Student: Which surface does the binder cover? The target is a PemK-like, MazF-like toxin of a type II toxin-antitoxin system from Haloferacales, and the binder is a nanobody.

Target sequence: MLLEQGAIIWAVDPFKDNGEGRPWLVIGNSEAPFHGEQYICLALTSKTYHDEALPLREDDYDDAPLSMQSHIMPWSVATIERKDIERYVTAVGRHPLEKALERLGRYIDIDD

Starting nanobody: EVQLVESGGGLVQAGGSLRLSCVASGITISDRAMAWYRQPPGNERDWVATIVGDMTFYADSVKGRFTVSRDNAKNTLYLQMNSLEPEDTATYYCWDNKSNIWGQGTLVTVSS

Structure prediction before any mutation:
Amino acid sequence: MLLEQGAIIWAVDPFKDNGEGRPWLVIGNSEAPFHGEQYICLALTSKTYHDEALPLREDDYDDAPLSMQSHIMPWSVATIERKDIERYVTAVGRHPLEKALERLGRYIDIDD
Amino acid sequence: EVQLVESGGGLVQAGGSLRLSCVASGITISDRAMAWYRQPPGNERDWVATIVGDMTFYADSVKGRFTVSRDNAKNTLYLQMNSLEPEDTATYYCWDNKSNIWGQGTLVTVSS
């Protein structure tokens, strides 16, 4: 069984040395190498956000909304290994996923 | 309307086993993210285990001792609890992520 695109999971933050988890949005699709063993993700935050962070509204969720106001950080990309996933939390629908991928795409386009 | 009814709680000696059941109506549980939570006396409700598809996730305190499963034919979610400890004493709740509906709970008491 594979996690679907749009899943929100709790997993170790690879940028922190203390092993603490945080929420991640699965954005990788089934064509990615090692899909199912690894997932391409964007970090979420409930703290002070940057202007480029994308707020999640209650109707953006396909399952239960997160309890705290949360934002997608479309610049905060990581590959999360299945073994480091601690918990499935919820999921978002197509619209917030499309917005996040569009925003990320702007950051990784080739500079002129 | 979604209803979740837990059963199987009771008094058990440390080291013993119990199996909790959660019978669902108003939904078909086979495709859903569902979870067990527990509320120790005088404390907040804590996450115990989640099942989504064929994937399962467990809180560190119960890994290796508890197993979440479901029987789609009976529309029933299970929690098998082995090697019970006094710290497992709590009211156990079944939860459906999509509807955000809780059961009424079943009390588990683990004596020394």
């Amino acid at each position: 069984m594979l996690l679907e695109q749009g899943a929100i999971i709790w997993a170790v933050d690879p940028f922190k040395d203390n092993g603490e988890g945080r929420p991640w949005l699965v954005i990788g699709n089934s064509e990615a190498p090692f899909h199912g063993e690894q997932y391409i993700c964007l970090a979420l935050t409930s703290k002070t956000y940057h202007d480029e962070a994308l707020p999640l509204r209650e109707d953006d969720y396909d399952d239960a909304p997160l309890s705290m106001q949360s934002h997608i950080m479309p610049w905060s990309v990581a590959t999360i290994e299945r073994k480091d996933i601690e918990r499935y939390v919820t999921a978002v629908g197509r619209h917030p996923l499309e917005k996040a991928l569009e925003r990320l795409g702007r950051y990784i386009d080739i500079d002129d | 309307e979604v209803q979740l009814v837990e059963s199987g709680g009771g008094l058990v000696q440390a080291g013993g086993s119990l199996r909790l059941s959660c019978v669902a109506s108003g939904i078909t549980i086979s495709d859903r993210a569902m979870a067990w939570y527990r509320q120790p006396p005088g404390n907040e409700r804590d996450w115990v285990a989640t099942i989504v598809g064929d994937m399962t996730f467990y809180a560190d305190s119960v890994k290796g001792r508890f197993t979440v499963s479901r029987d789609n034919a009976k529309n029933t979610l299970y929690l098998q609890m082995n090697s019970l400890e006094p710290e497992d004493t709590a009211t156990y709740y079944c939860w459906d992520n999509k509807s955000n509906i809780w059961g009424q709970g079943t009390l588990v008491t683990v004596s020394s």

Tutor: It covers the target's strand from Glu86 to Thr90, the nearby Arg82 and Ile85, the N-terminus from Met1 to Leu3, and a loop from Asp62 to Ala64. Numbering is sequential along each chain, without an antibody scheme. All structures and outcomes here come from computation, with nothing measured by experiment.

Student: What happens with p.Phe57Ile in the binder's CDR2?

Tutor: The design is predicted to bind far worse. Phe57 rests against the target's Arg82, Ile85, Glu86, Arg87 and Tyr88, whereas the isoleucine variant has no reliable placement. A shorter, branched side chain probably cannot cover that stretch as a flat ring does.

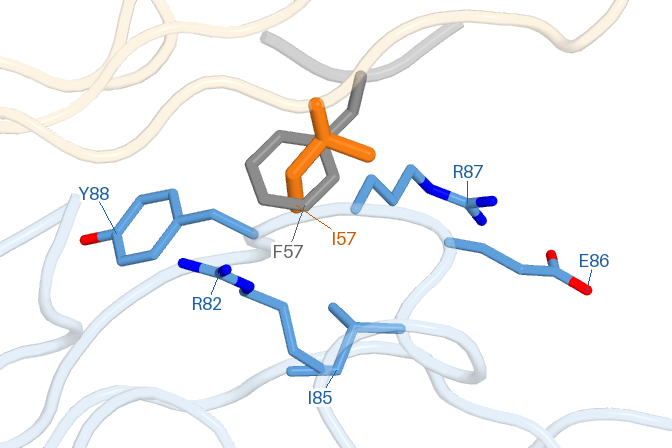
The replacement p.Phe57Ile beside target Arg82 and Ile85 to Tyr88, with the old side chain gray, the new one orange and target residues blue. Dashes in these pictures mark polar contacts in a single prediction; the text counts only contacts that most of the models share.

Student: And p.Phe57Tyr/p.Tyr58Phe, again on the starting design?

Tutor: The modelled interface deteriorates sharply. Binder Tyr58 originally just grazes target Glu86, while Phe57 lies along the strand. Moving the hydroxyl from one ring to the other leaves no dependable arrangement, though this pair cannot show which change is responsible.

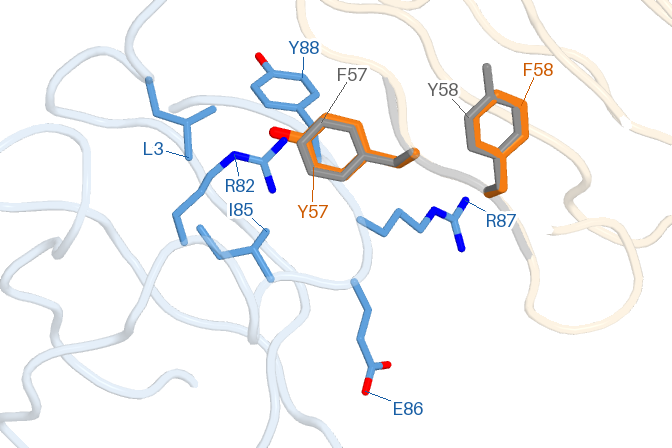
The p.Phe57Tyr/p.Tyr58Phe variant laid onto the earlier pose, near target Leu3, Arg82 and Ile85 to Tyr88.

Student: What about p.Phe57Tyr alone?

Tutor: It is far inferior by the score, and its docking is uncertain. The added hydroxyl is therefore enough to upset the model. Perhaps the ring's site beside target Arg82 and Ile85 offers that group too little room or no hydrogen-bond partner.

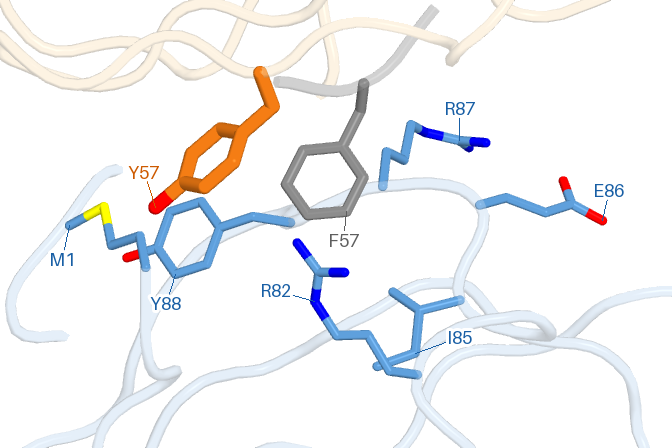
The replacement p.Phe57Tyr with target Met1, Arg82 and Ile85 to Tyr88.

Student: How does p.Asp54Ile/p.Asn100Ile fare?

Tutor: Predicted binding is much worse. In the starting design, Asp54 in CDR2 brushes target Met1, and Asn100 in CDR3 sits against target Ala64. With both made branched and hydrophobic, no trustworthy complex emerges. Either loop might be disturbed, but the effects cannot be separated.

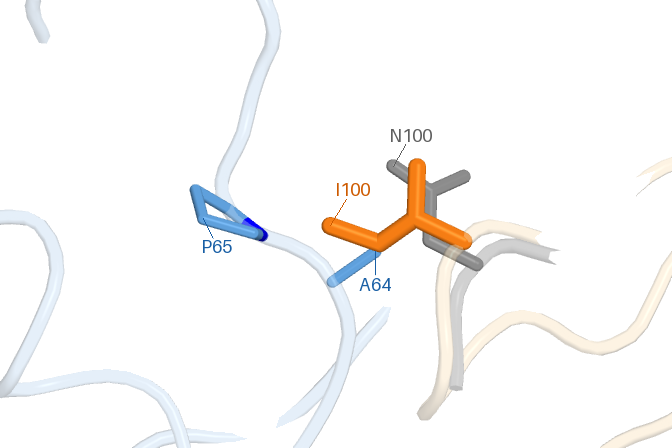
The replacement p.Asn100Ile beside target Ala64 and Pro65.

Student: What does p.Asp54Gly do?

Tutor: The modelled interface improves, and this becomes the running best. Glycine only skims target Met1, as the aspartate does, so the contacts do not explain the gain. Removing a charge or letting the CDR2 turn bend more freely may help.

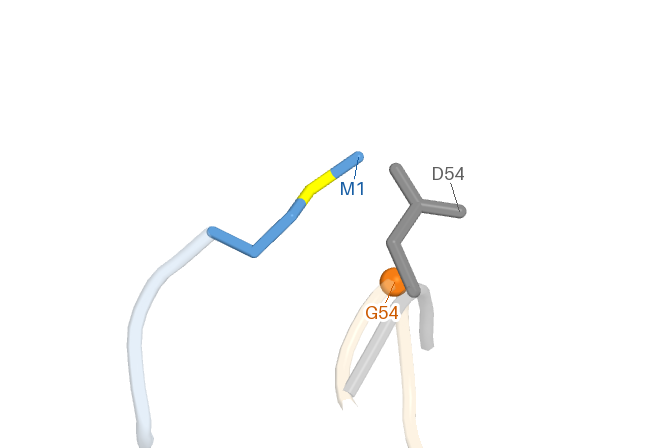
The replacement p.Asp54Gly beside target Met1.

Student: With Gly54 in place, what comes of p.Met55Trp?

Tutor: That design is predicted to bind far worse. The binder's flexible Met55 nestles against target Met1, Leu2 and Leu3, but with tryptophan the model finds no convincing fit. The rigid indole may be hard to accommodate with the loop as it stands.

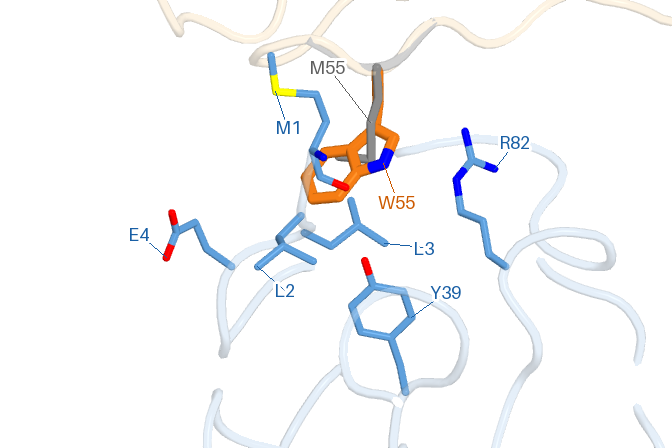
The p.Met55Trp variant laid onto the earlier pose, near target Met1 to Glu4, Tyr39 and Arg82.

Student: And the combination p.Val52Tyr/p.Met55Trp?

Tutor: It is superior by the score and becomes the running best. Binder Val52 touches target Tyr88, while Tyr52 also reaches Met1 and Leu3. Trp55 gives up methionine's contact with Leu2, but hydrogen-bonds to the Met1 backbone and lies against Met1, Leu3, Arg82 and Ile85. In CDR3, Lys98 gains a salt bridge with target Asp63.

Since tryptophan alone fares badly, its effect depends on position 52. The rings may settle around the target's hydrophobic N-terminus together, although what Tyr52 does by itself remains unknown.

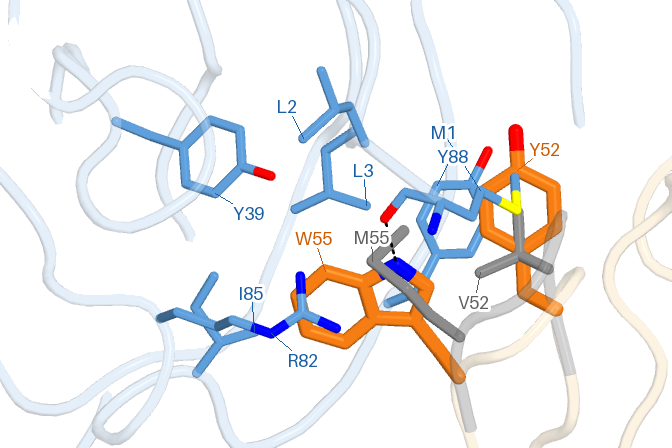
The replacements p.Val52Tyr/p.Met55Trp with target Met1 to Leu3, Tyr39, Arg82, Ile85 and Tyr88.

Student: Building on that, what about p.Ala33Leu/p.Phe57Leu?

Tutor: The modelled interface deteriorates greatly, leaving no credible pose. In the running best, Ala33 in CDR1 meets target Tyr88, and Phe57 covers Ile85 to Tyr88. Leucine could crowd the first site, cover the second poorly, or both.

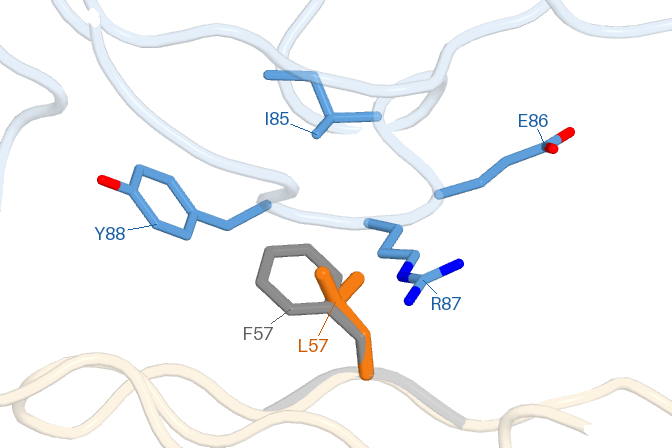
The replacement p.Phe57Leu laid onto the earlier pose, beside target Ile85 to Tyr88.

Student: And p.Gly53Thr/p.Phe57Leu?

Tutor: This too is far inferior by the score, with no settled position on the target. Binder Gly53 has only a glancing contact with target Met1, but threonine could restrict the turn. Losing the Phe57 ring is common to both leucine designs and is a plausible cause, though neither isolates it.

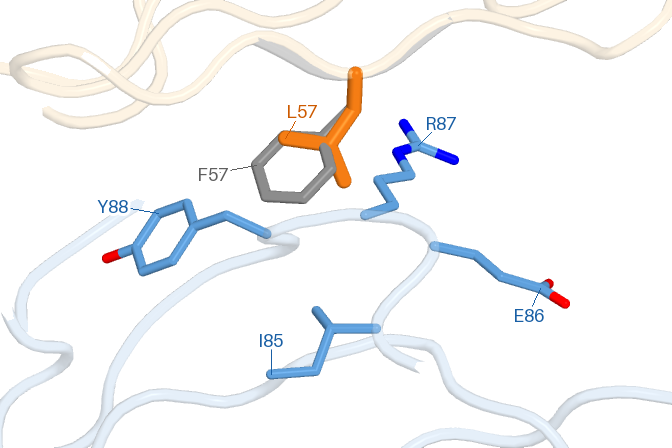
The replacement p.Phe57Leu from p.Gly53Thr/p.Phe57Leu, laid onto the earlier pose beside target Ile85 to Tyr88.

Student: What is the result of p.Phe57Tyr/p.Asn97Tyr?

Tutor: It is predicted to bind much worse. Asn97 in CDR3 leans on target Asp63, pairs backbone to backbone with Ala64, and hydrogen-bonds through its side chain to the backbones of Ala64 and Val89. A bulky tyrosine is unlikely to reproduce that amide's bonds, and the variant cannot be placed with confidence. Still, Tyr57 alone does similar harm in the starting design, so the share of Tyr97 is unclear.

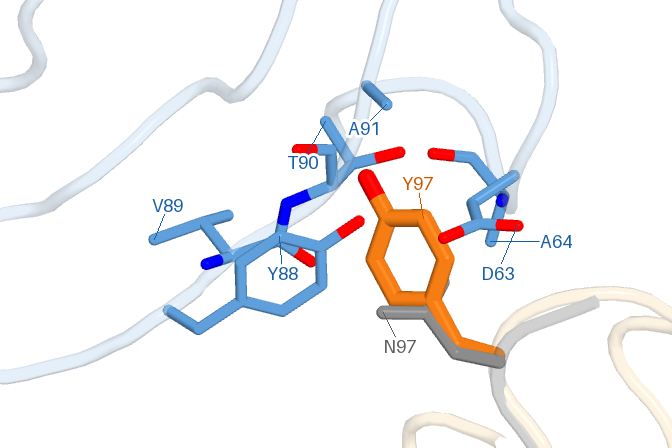
The replacement p.Asn97Tyr laid onto the earlier pose, near target Asp63, Ala64 and Tyr88 to Ala91.

Student: How about p.Tyr52Phe/p.Phe57Trp?

Tutor: The design is inferior by the score. Phe52 keeps target Met1 and Tyr88 but loses the Leu3 contact that tyrosine makes. Trp57 covers the same residues as Phe57, yet the binder's framework Tyr37 loses its hydrogen bond to target Arg87. The larger ring may nudge the binder aside, but either replacement could account for the decline.

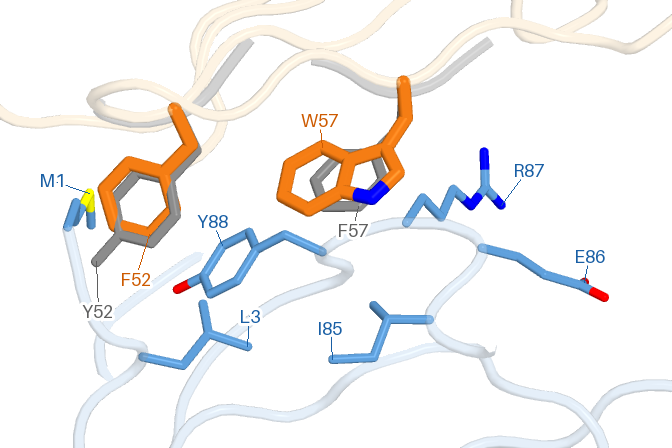
The replacements p.Tyr52Phe/p.Phe57Trp with target Met1, Leu3 and Ile85 to Tyr88.

Student: What follows from p.Gly54Ser/p.Lys98Arg?

Tutor: It is predicted to bind better and takes over as the running best. Where Gly54 merely grazes target Met1, Ser54 hydrogen-bonds to its backbone. Arg98 retains the salt bridge with target Asp63, though not lysine's hydrogen bond to the Asp62 backbone. A small hydroxyl suits an exposed backbone and a guanidinium suits a carboxylate, so either may contribute.

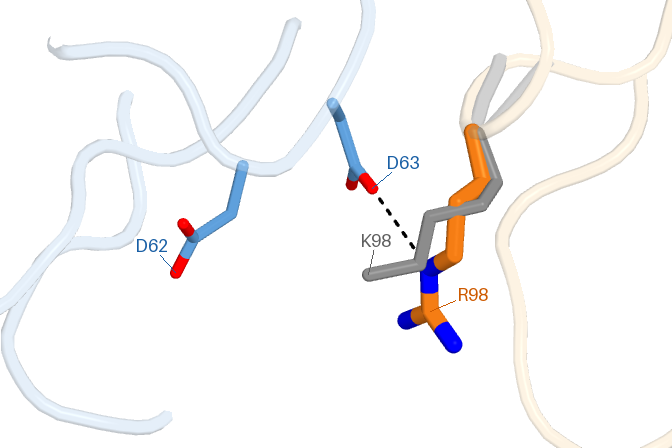
The replacement p.Lys98Arg beside target Asp62 and Asp63.

Student: With those carried forward, what does p.Gly53Lys/p.Trp55Gln give?

Tutor: The modelled interface deteriorates severely, and no reliable complex forms in the model. Lysine puts a long, charged chain where binder Gly53 lies just at the edge of target Met1. Glutamine could still hydrogen-bond, but lacks the indole surface that covers target Met1, Leu3, Arg82 and Ile85. Both are possible causes.

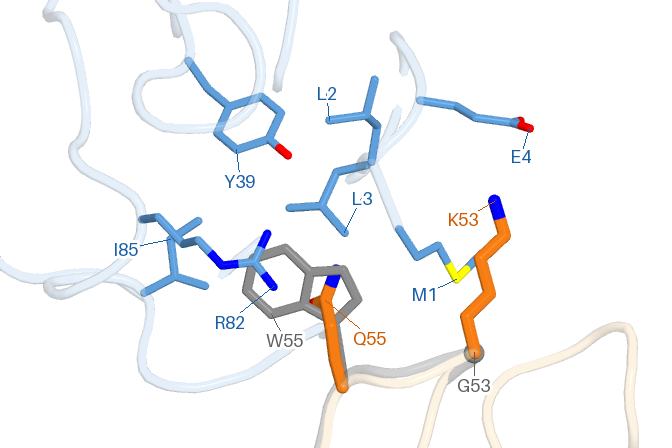
The p.Gly53Lys/p.Trp55Gln variant laid onto the earlier pose, near target Met1 to Glu4, Tyr39, Arg82 and Ile85.

Student: And p.Trp55Tyr/p.Phe57Ala?

Tutor: By the score it is far inferior, with the binder's placement unresolved. Alanine removes the ring lying along target Ile85 to Tyr88, and tyrosine shrinks the one bonded to the Met1 backbone. The loss at binder position 57 may suffice, so this says little about Tyr55 itself.

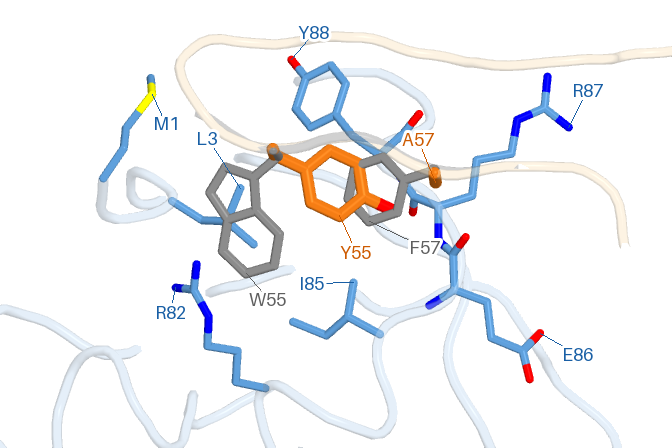
The p.Trp55Tyr/p.Phe57Ala variant laid onto the earlier pose, near target Met1, Leu3, Arg82 and Ile85 to Tyr88.

Student: What about p.Trp55Gln/p.Asn97Gly?

Tutor: Predicted binding is far worse, again without a dependable pose. The binder gives up both the indole against the target's N-terminus and the amide that ties Ala64 and Val89 to CDR3. Weakening separate anchors together probably leaves too little to hold it, but the cost of each is unknown.

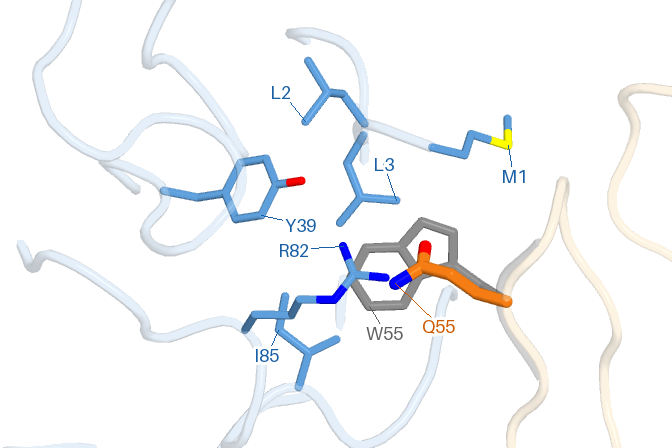
The replacement p.Trp55Gln laid onto the earlier pose, near target Met1 to Leu3, Tyr39, Arg82 and Ile85.

Student: How does p.Trp55Glu/p.Arg98His turn out?

Tutor: The modelled interface deteriorates by a wide margin. Glu55 forms a salt bridge with target Arg82, but tryptophan's packing and its bond to Met1 are gone. His98 trades arginine's salt bridge for hydrogen bonds to target Asp63 and the Asp62 backbone. Binder Phe57 gains contact with Arg82, while Tyr37 loses its bond to Arg87. The new interactions apparently do not repay the combined losses.

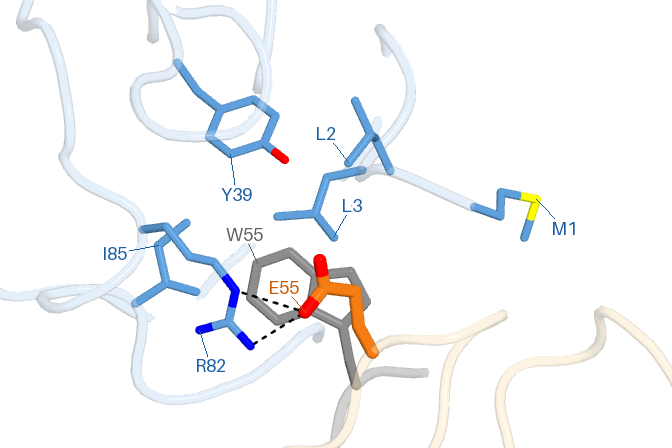
The replacement p.Trp55Glu with target Met1 to Leu3, Tyr39, Arg82 and Ile85.

Student: Which design is best overall?

Tutor: The one carrying p.Val52Tyr/p.Asp54Ser/p.Met55Trp/p.Lys98Arg relative to the start. It is predicted to bind far better than the starting nanobody, and its interface is modelled with confidence.

Final nanobody: EVQLVESGGGLVQAGGSLRLSCVASGITISDRAMAWYRQPPGNERDWVATIYGSWTFYADSVKGRFTVSRDNAKNTLYLQMNSLEPEDTATYYCWDNRSNIWGQGTLVTVSS

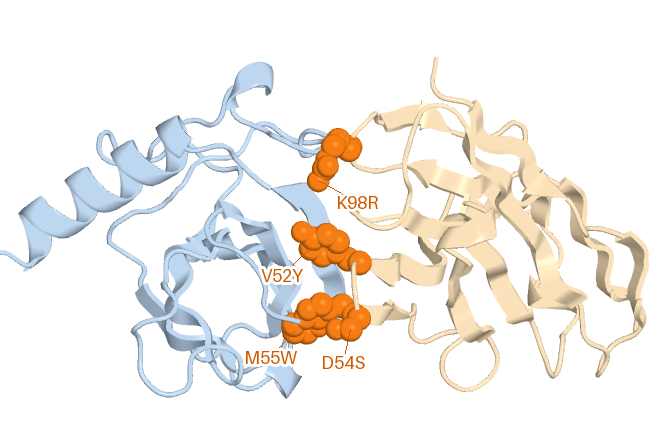
The whole final complex, with the target pale blue, the binder pale orange and side chains that differ from the start as orange spheres.

Student: So what does this target want from a binder?

Tutor: Along the target's Ile85 to Tyr88, the predictions favor phenylalanine at binder position 57. The binder's Ala33 also meets Tyr88, while its framework Tyr37 and Trp47 engage Arg87. Around the target's N-terminus, they favor Tyr52 and Trp55 together, with a small residue at 54, serine in the best design. At the target's acidic loop, the favored arrangement has Asn97 bonding to backbone, a positive side chain at 98 facing Asp63, and Trp95 and Asn100 against Ala64.

They disfavor isoleucine or tyrosine at 57, and Trp55 while 52 is still valine. Enlarging Ala33 or Gly53, replacing Asn97, putting isoleucine at 54 and 100, or making 55 small and polar also appears only in poorer designs, but always alongside another replacement, so those cautions are less certain.